Substitutions in a minibinder against a Bacteroidota thiol:disulfide interchange protein

The starting design was an 87-residue helical minibinder that laid its first two helices against a mostly helical patch of the target, a thiol:disulfide interchange protein from Bacteroidota. All structures and outcomes here were computed, not measured.

Target sequence: MKRIITLALLITSSVFTFAQDETKVKLPDISLRNLYGETINIQDYGKNDKITILSFWATWCTHCKKELTNINEIYEDWVDEFGVELIAISIDNARNAAKVKPFSDGLGLEFEVLLDSNEELKRAMNVTNIPFTYIIDKSGNIVYKHQGYAEGDEYEIEDKLVELNK

Starting binder sequence: QEEEEDLDFWEFWDRFDRAADEFVEEKGLSEEQAEEFYKEYVKLAGRFLKRYKKNGVSEEEFERFYEYFEAFLEEFAERVEEEEEQQ

In silico complex, binder last:
Amino acid sequence: MKRIITLALLITSSVFTFAQDETKVKLPDISLRNLYGETINIQDYGKNDKITILSFWATWCTHCKKELTNINEIYEDWVDEFGVELIAISIDNARNAAKVKPFSDGLGLEFEVLLDSNEELKRAMNVTNIPFTYIIDKSGNIVYKHQGYAEGDEYEIEDKLVELNK
Amino acid sequence: QEEEEDLDFWEFWDRFDRAADEFVEEKGLSEEQAEEFYKEYVKLAGRFLKRYKKNGVSEEEFERFYEYFEAFLEEFAERVEEEEEQQ
Repeated sequence: MKRIITLALLITSSVFTFAQDETKVKLPDISLRNLYGETINIQDYGKNDKITILSFWATWCTHCKKELTNINEIYEDWVDEFGVELIAISIDNARNAAKVKPFSDGLGLEFEVLLDSNEELKRAMNVTNIPFTYIIDKSGNIVYKHQGYAEGDEYEIEDKLVELNK
Repeated sequence: QEEEEDLDFWEFWDRFDRAADEFVEEKGLSEEQAEEFYKEYVKLAGRFLKRYKKNGVSEEEFERFYEYFEAFLEEFAERVEEEEEQQ
């Protein structure tokens, strides 16, 4: 009878350990330029009282372009309903920088676009493959991440926005 | 069946994007020339994306886009050669 009680105590301690390690991931102190040459510090997104989506992409990434064009069809609804902003982070290198603005304009992207031409932000946020999406809550915490894109994954993002807006 | 058509469109568009990149590299375009090239290229490609999102695109329309794309590359190549001859 004493052996059953000991097993129950070991199980509960494992749960508390996981909870301690996953909270309060902060945005890095990194500044990027937008398409107009303005400098934006990534940490400002955790302080602007908005939910922020960070979407890592490149002009050579077909799945990224498919995802962003599909999100763009519903983006006004997300802004109106959730007060969200999407920030598209281009990892196009310096030789490809000439493509980023034309491709963003040609795809009709309504988002802010930042240039991570040396991949500094990509590395700091442990993004290995694109497309990659983070959601940042109004307190600056990373509360969602997803690698890749399949048709309809944007509605998983929407479900997360609904959860955060409650 | 309809899902296969969507995949075919993105595969063709990806091929044209790659061909555009190869053109820029093979011609050794300056940064200014490359920016102008991509502005003109995405105007051409953007019309097909808009049409696809609205109505889909037929095989005949893909073939016509291919013809426009090749004509665009030839016209741009002539423009670059003329600029080099004047220098």

On binder helix 1, Trp10 rested against target Thr62, Lys65 and Lys66, and Trp13 against target Leu107. Binder Asp14 hydrogen-bonded to target Thr62, while binder Asp17 and Asp21 formed salt bridges with target Lys65 and Lys99, respectively. On helix 2, binder Tyr38, Lys39, Tyr41 and Val42 gathered around target Pro102 and Phe103, and binder Lys53 reached target Asn70 and Glu73. Each candidate was made from the parent sequence, meaning the best design at that point.

1. The model output for Lys54His was improved binding to the target. On binder helix 2, Lys54 had made no lasting contact, whereas the histidine grazed target Glu73. So light a contact did not clearly explain the gain. His54 was carried forward.

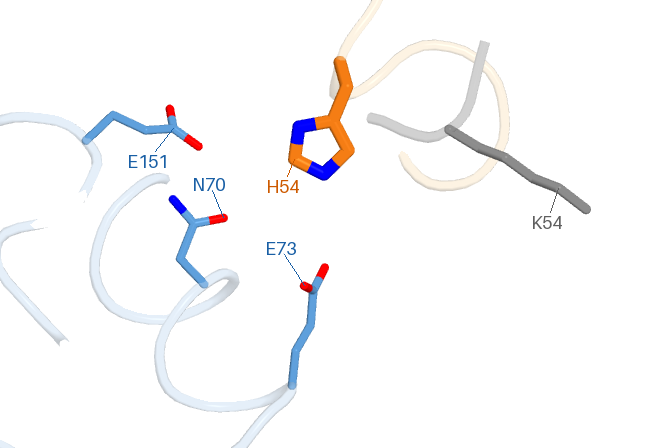
Lys54His near target Asn70, Glu73 and Glu151, with the old binder laid onto the new pose, the old side chain in gray, the new in orange and target residues in blue. These views use one predicted model apiece and draw its polar contacts as dashes; a bond that most other predictions lack is treated as absent in the text.

2. Once Val42Tyr was introduced, the predicted interaction strengthened greatly. Binder Val42, on helix 2, had lain against target Phe103 and Gly106; the tyrosine lay against target Pro102 and Phe103. Elsewhere, binder Trp13 gained contact with target Leu107, and binder Tyr38 lost target Phe103. A broad aromatic ring probably covered this nonpolar surface better than a short valine could. Tyr42 joined the parent sequence.

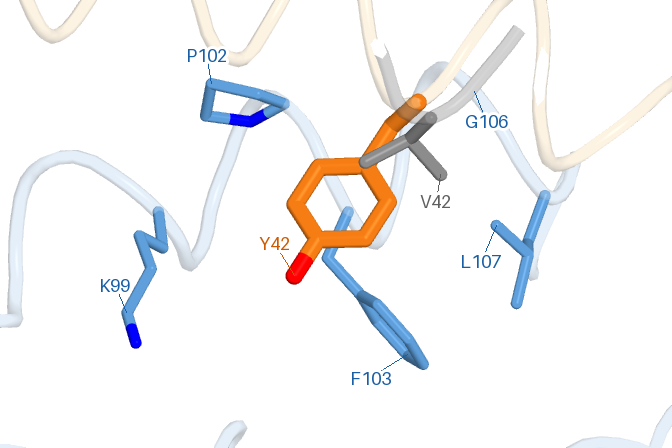
Val42Tyr beside target Pro102, Phe103, Gly106 and Leu107.

3. Judged against the parent sequence, Asp14Val/Glu35Tyr conferred much weaker predicted binding. On binder helix 1, valine still touched target Thr62 but could not make the aspartate's hydrogen bond to it. On helix 2, Glu35 had only brushed target Ala98 and Pro102, while Tyr35 settled against that proline. The lost hydrogen bond was a plausible cause, although neither substitution was tested alone. Both were dropped.

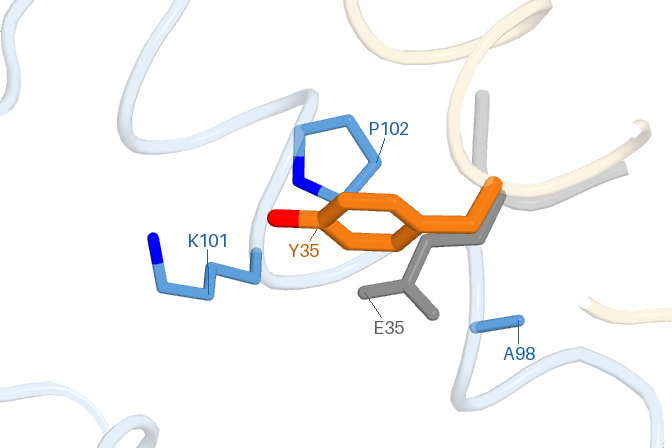
Glu35Tyr near target Ala98, Lys101 and Pro102.

4. In the model, Tyr42Phe looked like neither a better nor a worse binder than the parent sequence. Phenylalanine kept the contacts with target Pro102 and Phe103 and added target Leu107. This suggested that the ring mattered more than the hydroxyl. Tyr42 stayed.

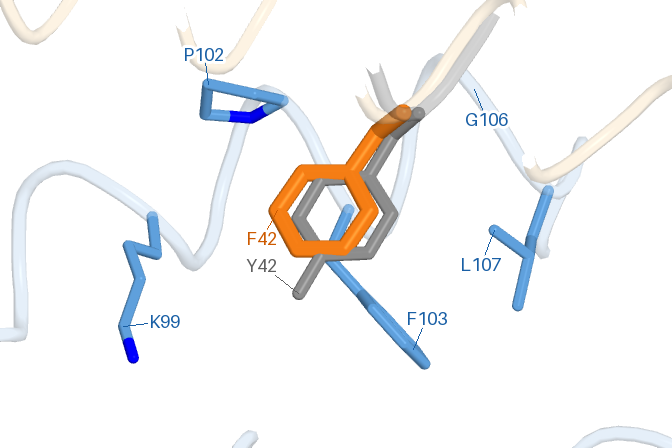
Tyr42Phe beside target Pro102, Phe103 and Leu107.

5. For Lys43Arg, the model returned essentially unaltered binding. Both positively charged side chains merely skimmed target Gly106 from binder helix 2, so arginine's extra hydrogen-bonding capacity apparently went unused. Lys43 was retained.

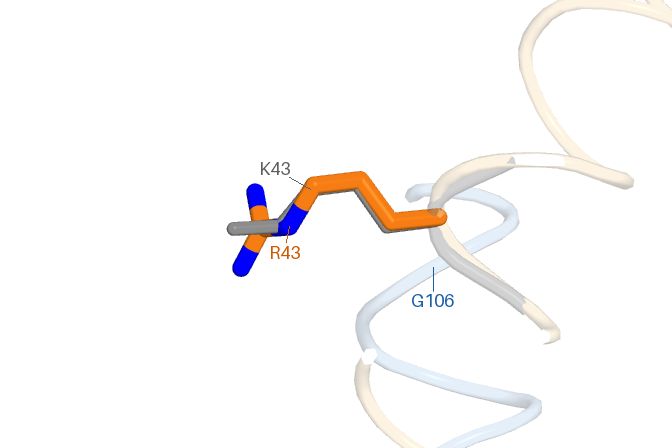
Lys43Arg near target Gly106.

6. With Trp10Tyr in place, the predicted interaction persisted at about the same strength. The smaller ring on binder helix 1 kept target Lys65 and Lys66, gave up target Thr62 and hydrogen-bonded to target Thr69. Binder Trp13 and Asp14 gained contacts with target Lys65, while binder Lys53 lost a hydrogen bond to target Thr69. These changes may have cancelled out, and Trp10 stayed.

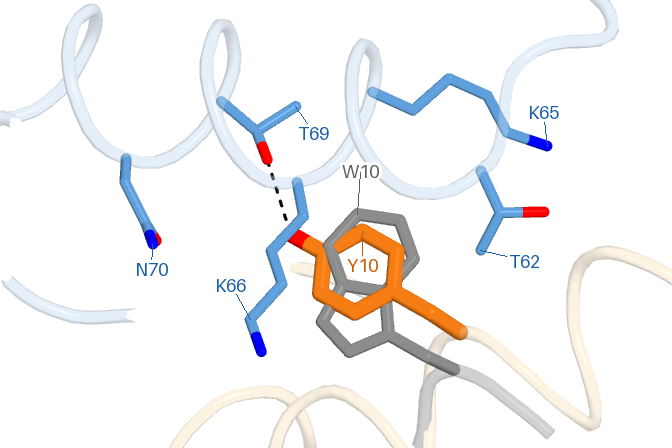
Trp10Tyr among target Thr62, Lys65, Lys66 and Thr69.

7. Relative to the parent sequence, Gly46Lys/Leu49Ala sharply diminished computed binding. On binder helix 2, Gly46 had scarcely reached target Gly106 and Leu107; lysine pressed against that leucine and hydrogen-bonded to its backbone. Alanine, however, lost the packing of binder Leu49 against target Thr69 and Leu107, and binder Lys53 and His54 lost hydrogen bonds to target Thr69 and Glu73, respectively. Either lost nonpolar cover or added bulk at position 46 could have been responsible. The pair was discarded.

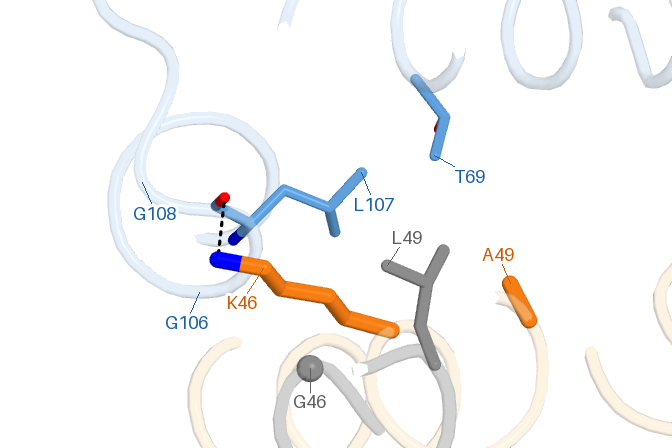
Gly46Lys/Leu49Ala beside target Thr69, Gly106 and Leu107.

8. The Trp10Phe/Lys53Met candidate was predicted to bind about as well as the parent sequence. Of the tryptophan's partners, binder Phe10 kept only target Lys66. Binder Lys53 had hydrogen-bonded to target Thr69 and Asn70 and formed a salt bridge with target Glu73; methionine simply packed against the same residues. That packing, along with new contacts from binder Trp13 and Asp14 to target Lys65, may have offset the lost polar bonds. Neither substitution was kept.

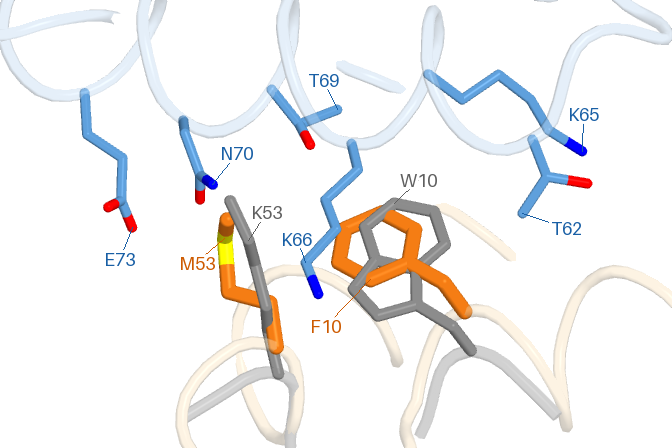
Trp10Phe/Lys53Met with target Lys65, Lys66, Thr69, Asn70 and Glu73.

9. The model output for Leu44Met was roughly unchanged binding. Although position 44 lay on binder helix 2, neither side chain made steady contact with the target, which probably explained the indifference. Leu44 remained.

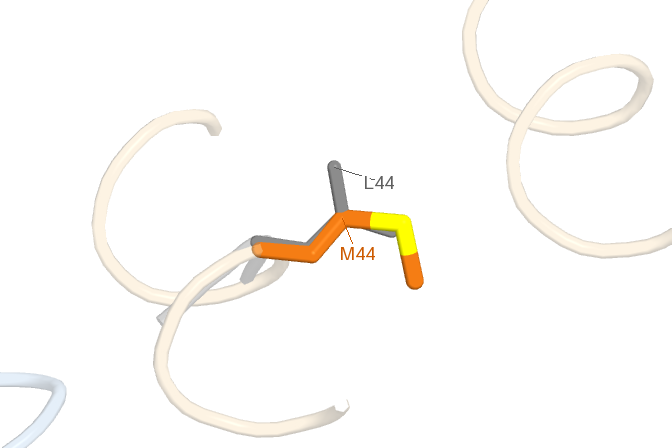
Leu44Met, with no target residue close enough to draw.

10. Once Tyr38His/Lys53Arg was introduced, the modelled interaction weakened severely. Binder His38 sat against target Lys99 and Pro102, as the tyrosine had. Binder Arg53 kept the bonds to target Asn70, Glu73 and the Thr69 backbone, but not to that threonine's side chain. These modest changes did not explain so large a loss, and neither substitution could be singled out. The parent sequence stood.

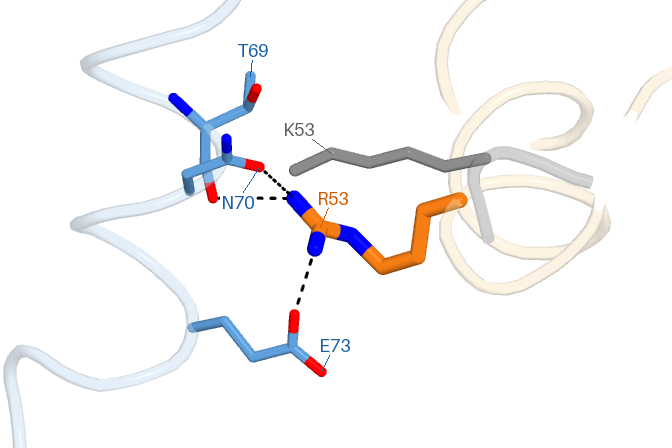
Lys53Arg beside target Thr69, Asn70 and Glu73.

11. Judged against the parent sequence, Glu82Ala conferred no appreciable change in predicted binding. The position lay on binder helix 3, and neither glutamate nor alanine engaged the target. Glu82 was kept.

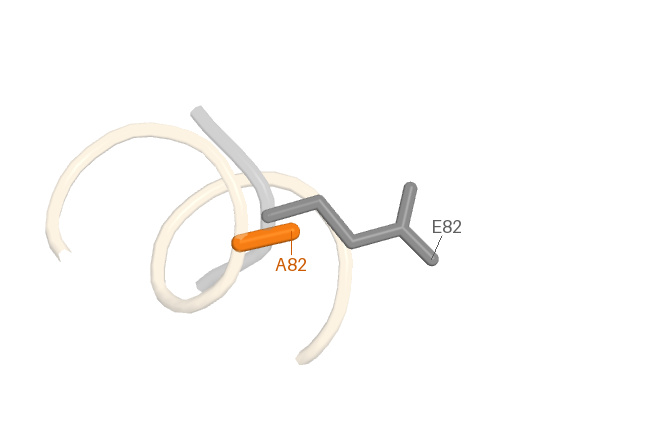
Glu82Ala, with no target residue near enough to be shown.

12. The Lys53Glu candidate looked like a worse binder than the parent sequence in the model. Reversing the charge removed the hydrogen bonds to target Thr69 and Asn70 and the salt bridge to target Glu73, and put a negative charge close to that glutamate. Since methionine had been tolerated without those bonds in candidate 8, albeit alongside another substitution, repulsion probably contributed. Lys53 stayed.

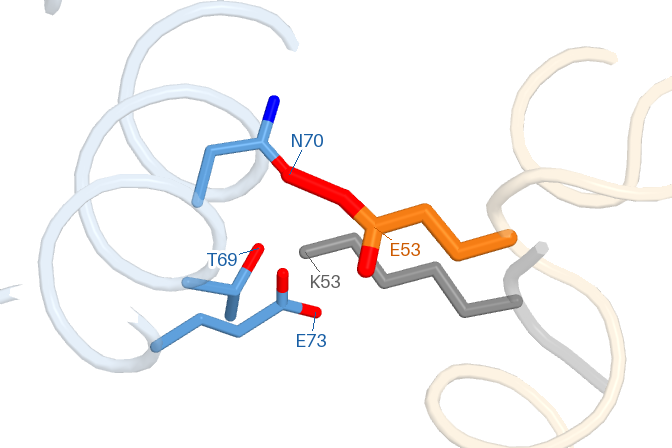
Lys53Glu beside target Thr69, Asn70 and Glu73.

13. For Trp10Glu/Gly46Gln, the model returned impaired binding. Binder Glu10 touched target Thr62 but left target Lys65 and Lys66, forming no salt bridge despite its opposite charge. Binder Gln46 leaned on target Leu107, which the glycine had only grazed. The binder shifted on the target, and its Asp14 lost hold of target Thr62. The missing ring and the larger residue at position 46 were both possible causes, and neither substitution was adopted.

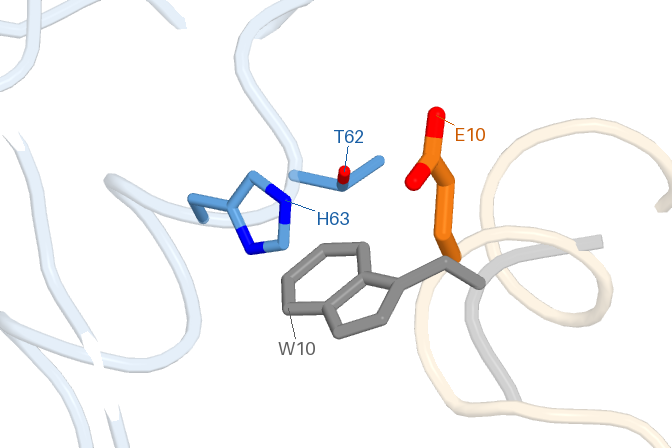
Trp10Glu near target Thr62 and His63, with the old binder laid onto the new pose.

14. With Trp10Phe/Lys53Leu introduced, the predicted interaction weakened. Binder Phe10 kept target Lys65 and Lys66 but not Thr62, and binder Leu53 replaced the lysine's polar bonds with packing against target Thr69 and Glu73. This candidate differed from candidate 8 only at position 53, so branched leucine appeared less suitable than the longer, flexible methionine, which had also reached target Asn70. The pair was set aside.

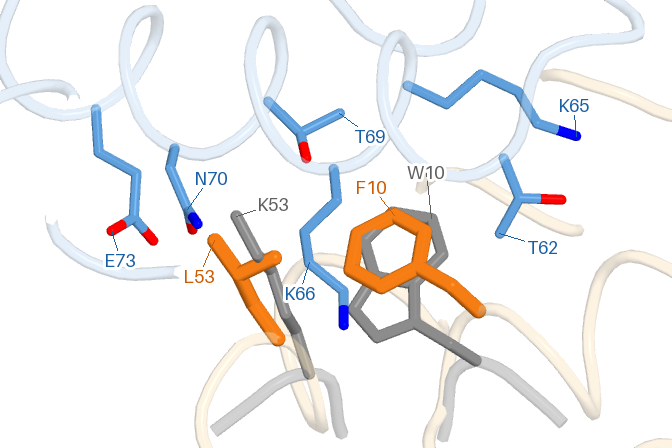
Trp10Phe/Lys53Leu with target Lys65, Lys66, Thr69, Asn70 and Glu73.

15. Compared with the parent sequence, Lys43Glu/Lys53Arg diminished computed binding. Binder Glu43 sat more closely against target Gly106 than lysine had, and binder Arg53 preserved the polar bonds to target Thr69, Asn70 and Glu73. The contacts did not account for the decline. Arg53 had now appeared in two unfavorable pairs, which cast suspicion on it without isolating it. Both lysines remained.

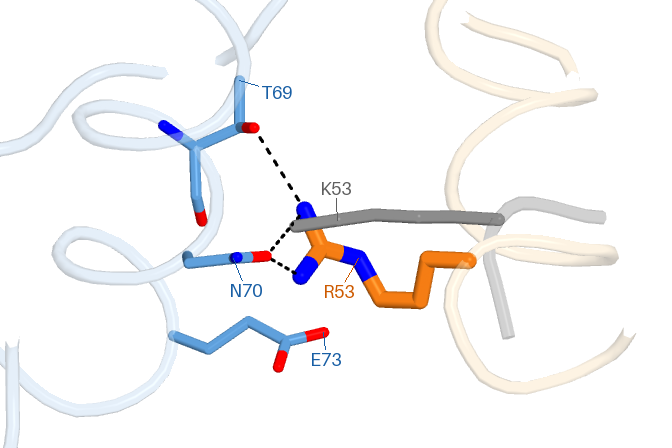
Lys53Arg with target Thr69, Asn70 and Glu73.

16. In the model, Glu35Tyr/Ala45Met looked like a better binder than the parent sequence. Where binder Glu35 had only brushed the surface, tyrosine lay against target Lys101 and Pro102 and hydrogen-bonded to target Asp105. Position 45, also on binder helix 2, made no steady target contact before or after. Binder Asp14 gained a salt bridge with target Lys65 and binder Lys39 reached target Asp105, while binder Lys53 and His54 lost hydrogen bonds to target Thr69 and Glu73, respectively. Tyr35 offered the more visible explanation, but it had also been present in unfavorable candidate 3, without that bond to the aspartate, and Met45 could have acted indirectly. Both substitutions were carried forward.

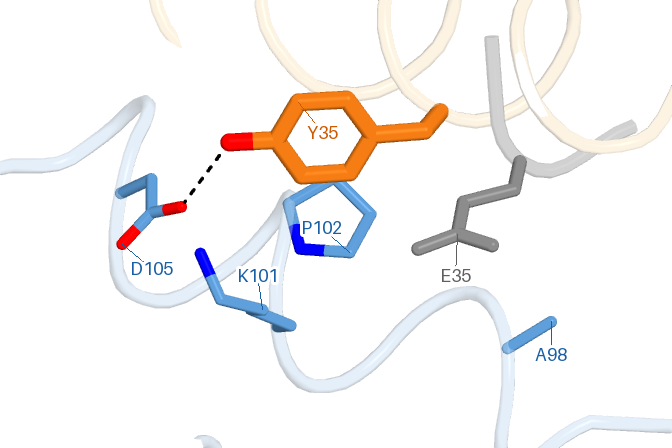
Glu35Tyr beside target Ala98, Lys101, Pro102 and Asp105.

17. Once Tyr42Arg was introduced, the predicted interaction weakened greatly. Arginine kept target Pro102 and Gly106 and made a salt bridge with target Asp105, but lost target Phe103. The binder moved, and its Tyr35 lost the hydrogen bond to target Asp105. The new charge pair apparently could not replace an aromatic ring, consistent with the results for valine and phenylalanine. Tyr42 was retained.

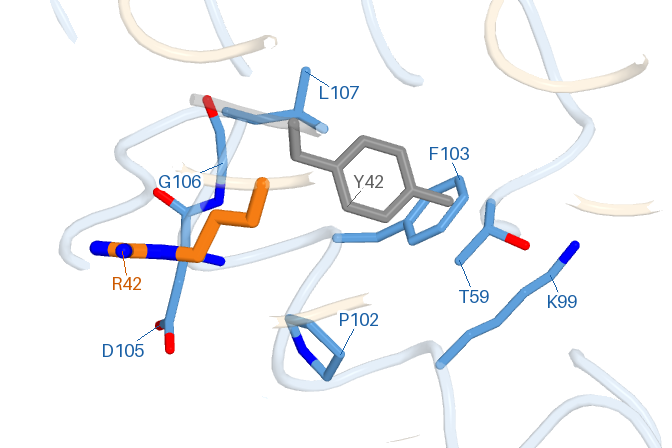
Tyr42Arg among target Pro102, Phe103, Asp105 and Gly106.

The best design overall was candidate 16, carrying Glu35Tyr/Val42Tyr/Ala45Met/Lys54His. It was predicted to bind far better than the starting design, and its interface was modelled with confidence.

Final binder sequence: QEEEEDLDFWEFWDRFDRAADEFVEEKGLSEEQAYEFYKEYYKLMGRFLKRYKHNGVSEEEFERFYEYFEAFLEEFAERVEEEEEQQ

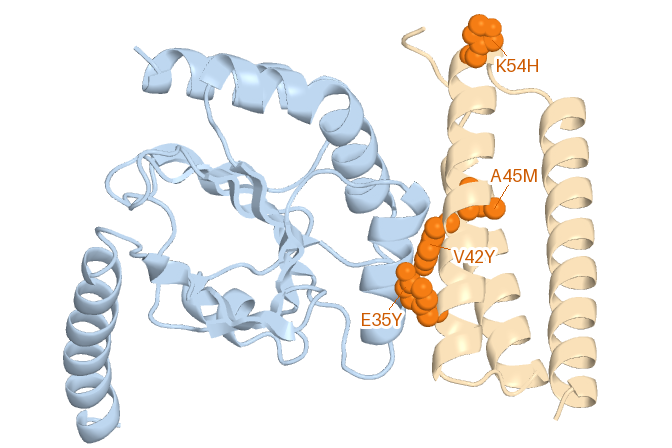
The final complex, with the target in pale blue, the binder in pale orange and side chains that differ from the start as orange spheres.

The predictions most clearly favored an aromatic ring at binder position 42, either tyrosine or phenylalanine, over target Pro102 and Phe103. In the best design, binder Tyr35 and Tyr38 extended that cover around the proline, and binder Leu49 rested on target Thr69, although these positions were varied only in pairs. Tyr35 was favored together with Met45, and His54 was favored for no clear structural reason. Binder position 53 suited lysine, facing target Asn70 and Glu73, with methionine tolerated alongside binder Phe10.

On binder helix 1, the favored designs kept an aromatic residue at position 10 against the long side chains of target Lys65 and Lys66, with binder Trp13 beside it. Binder Asp14, Asp17 and Asp21 supplied partners for target Thr62, Lys65 and Lys99. The single substitutions at binder positions 43, 44 and 82 made little difference.

The predictions disfavored arginine at binder position 42 and glutamate or leucine at 53. Less certainly, because the evidence came from pairs, they argued against enlarging binder Gly46, trimming Leu49, replacing Asp14 or Tyr38, and introducing glutamate at 10 or 43 or arginine at 53.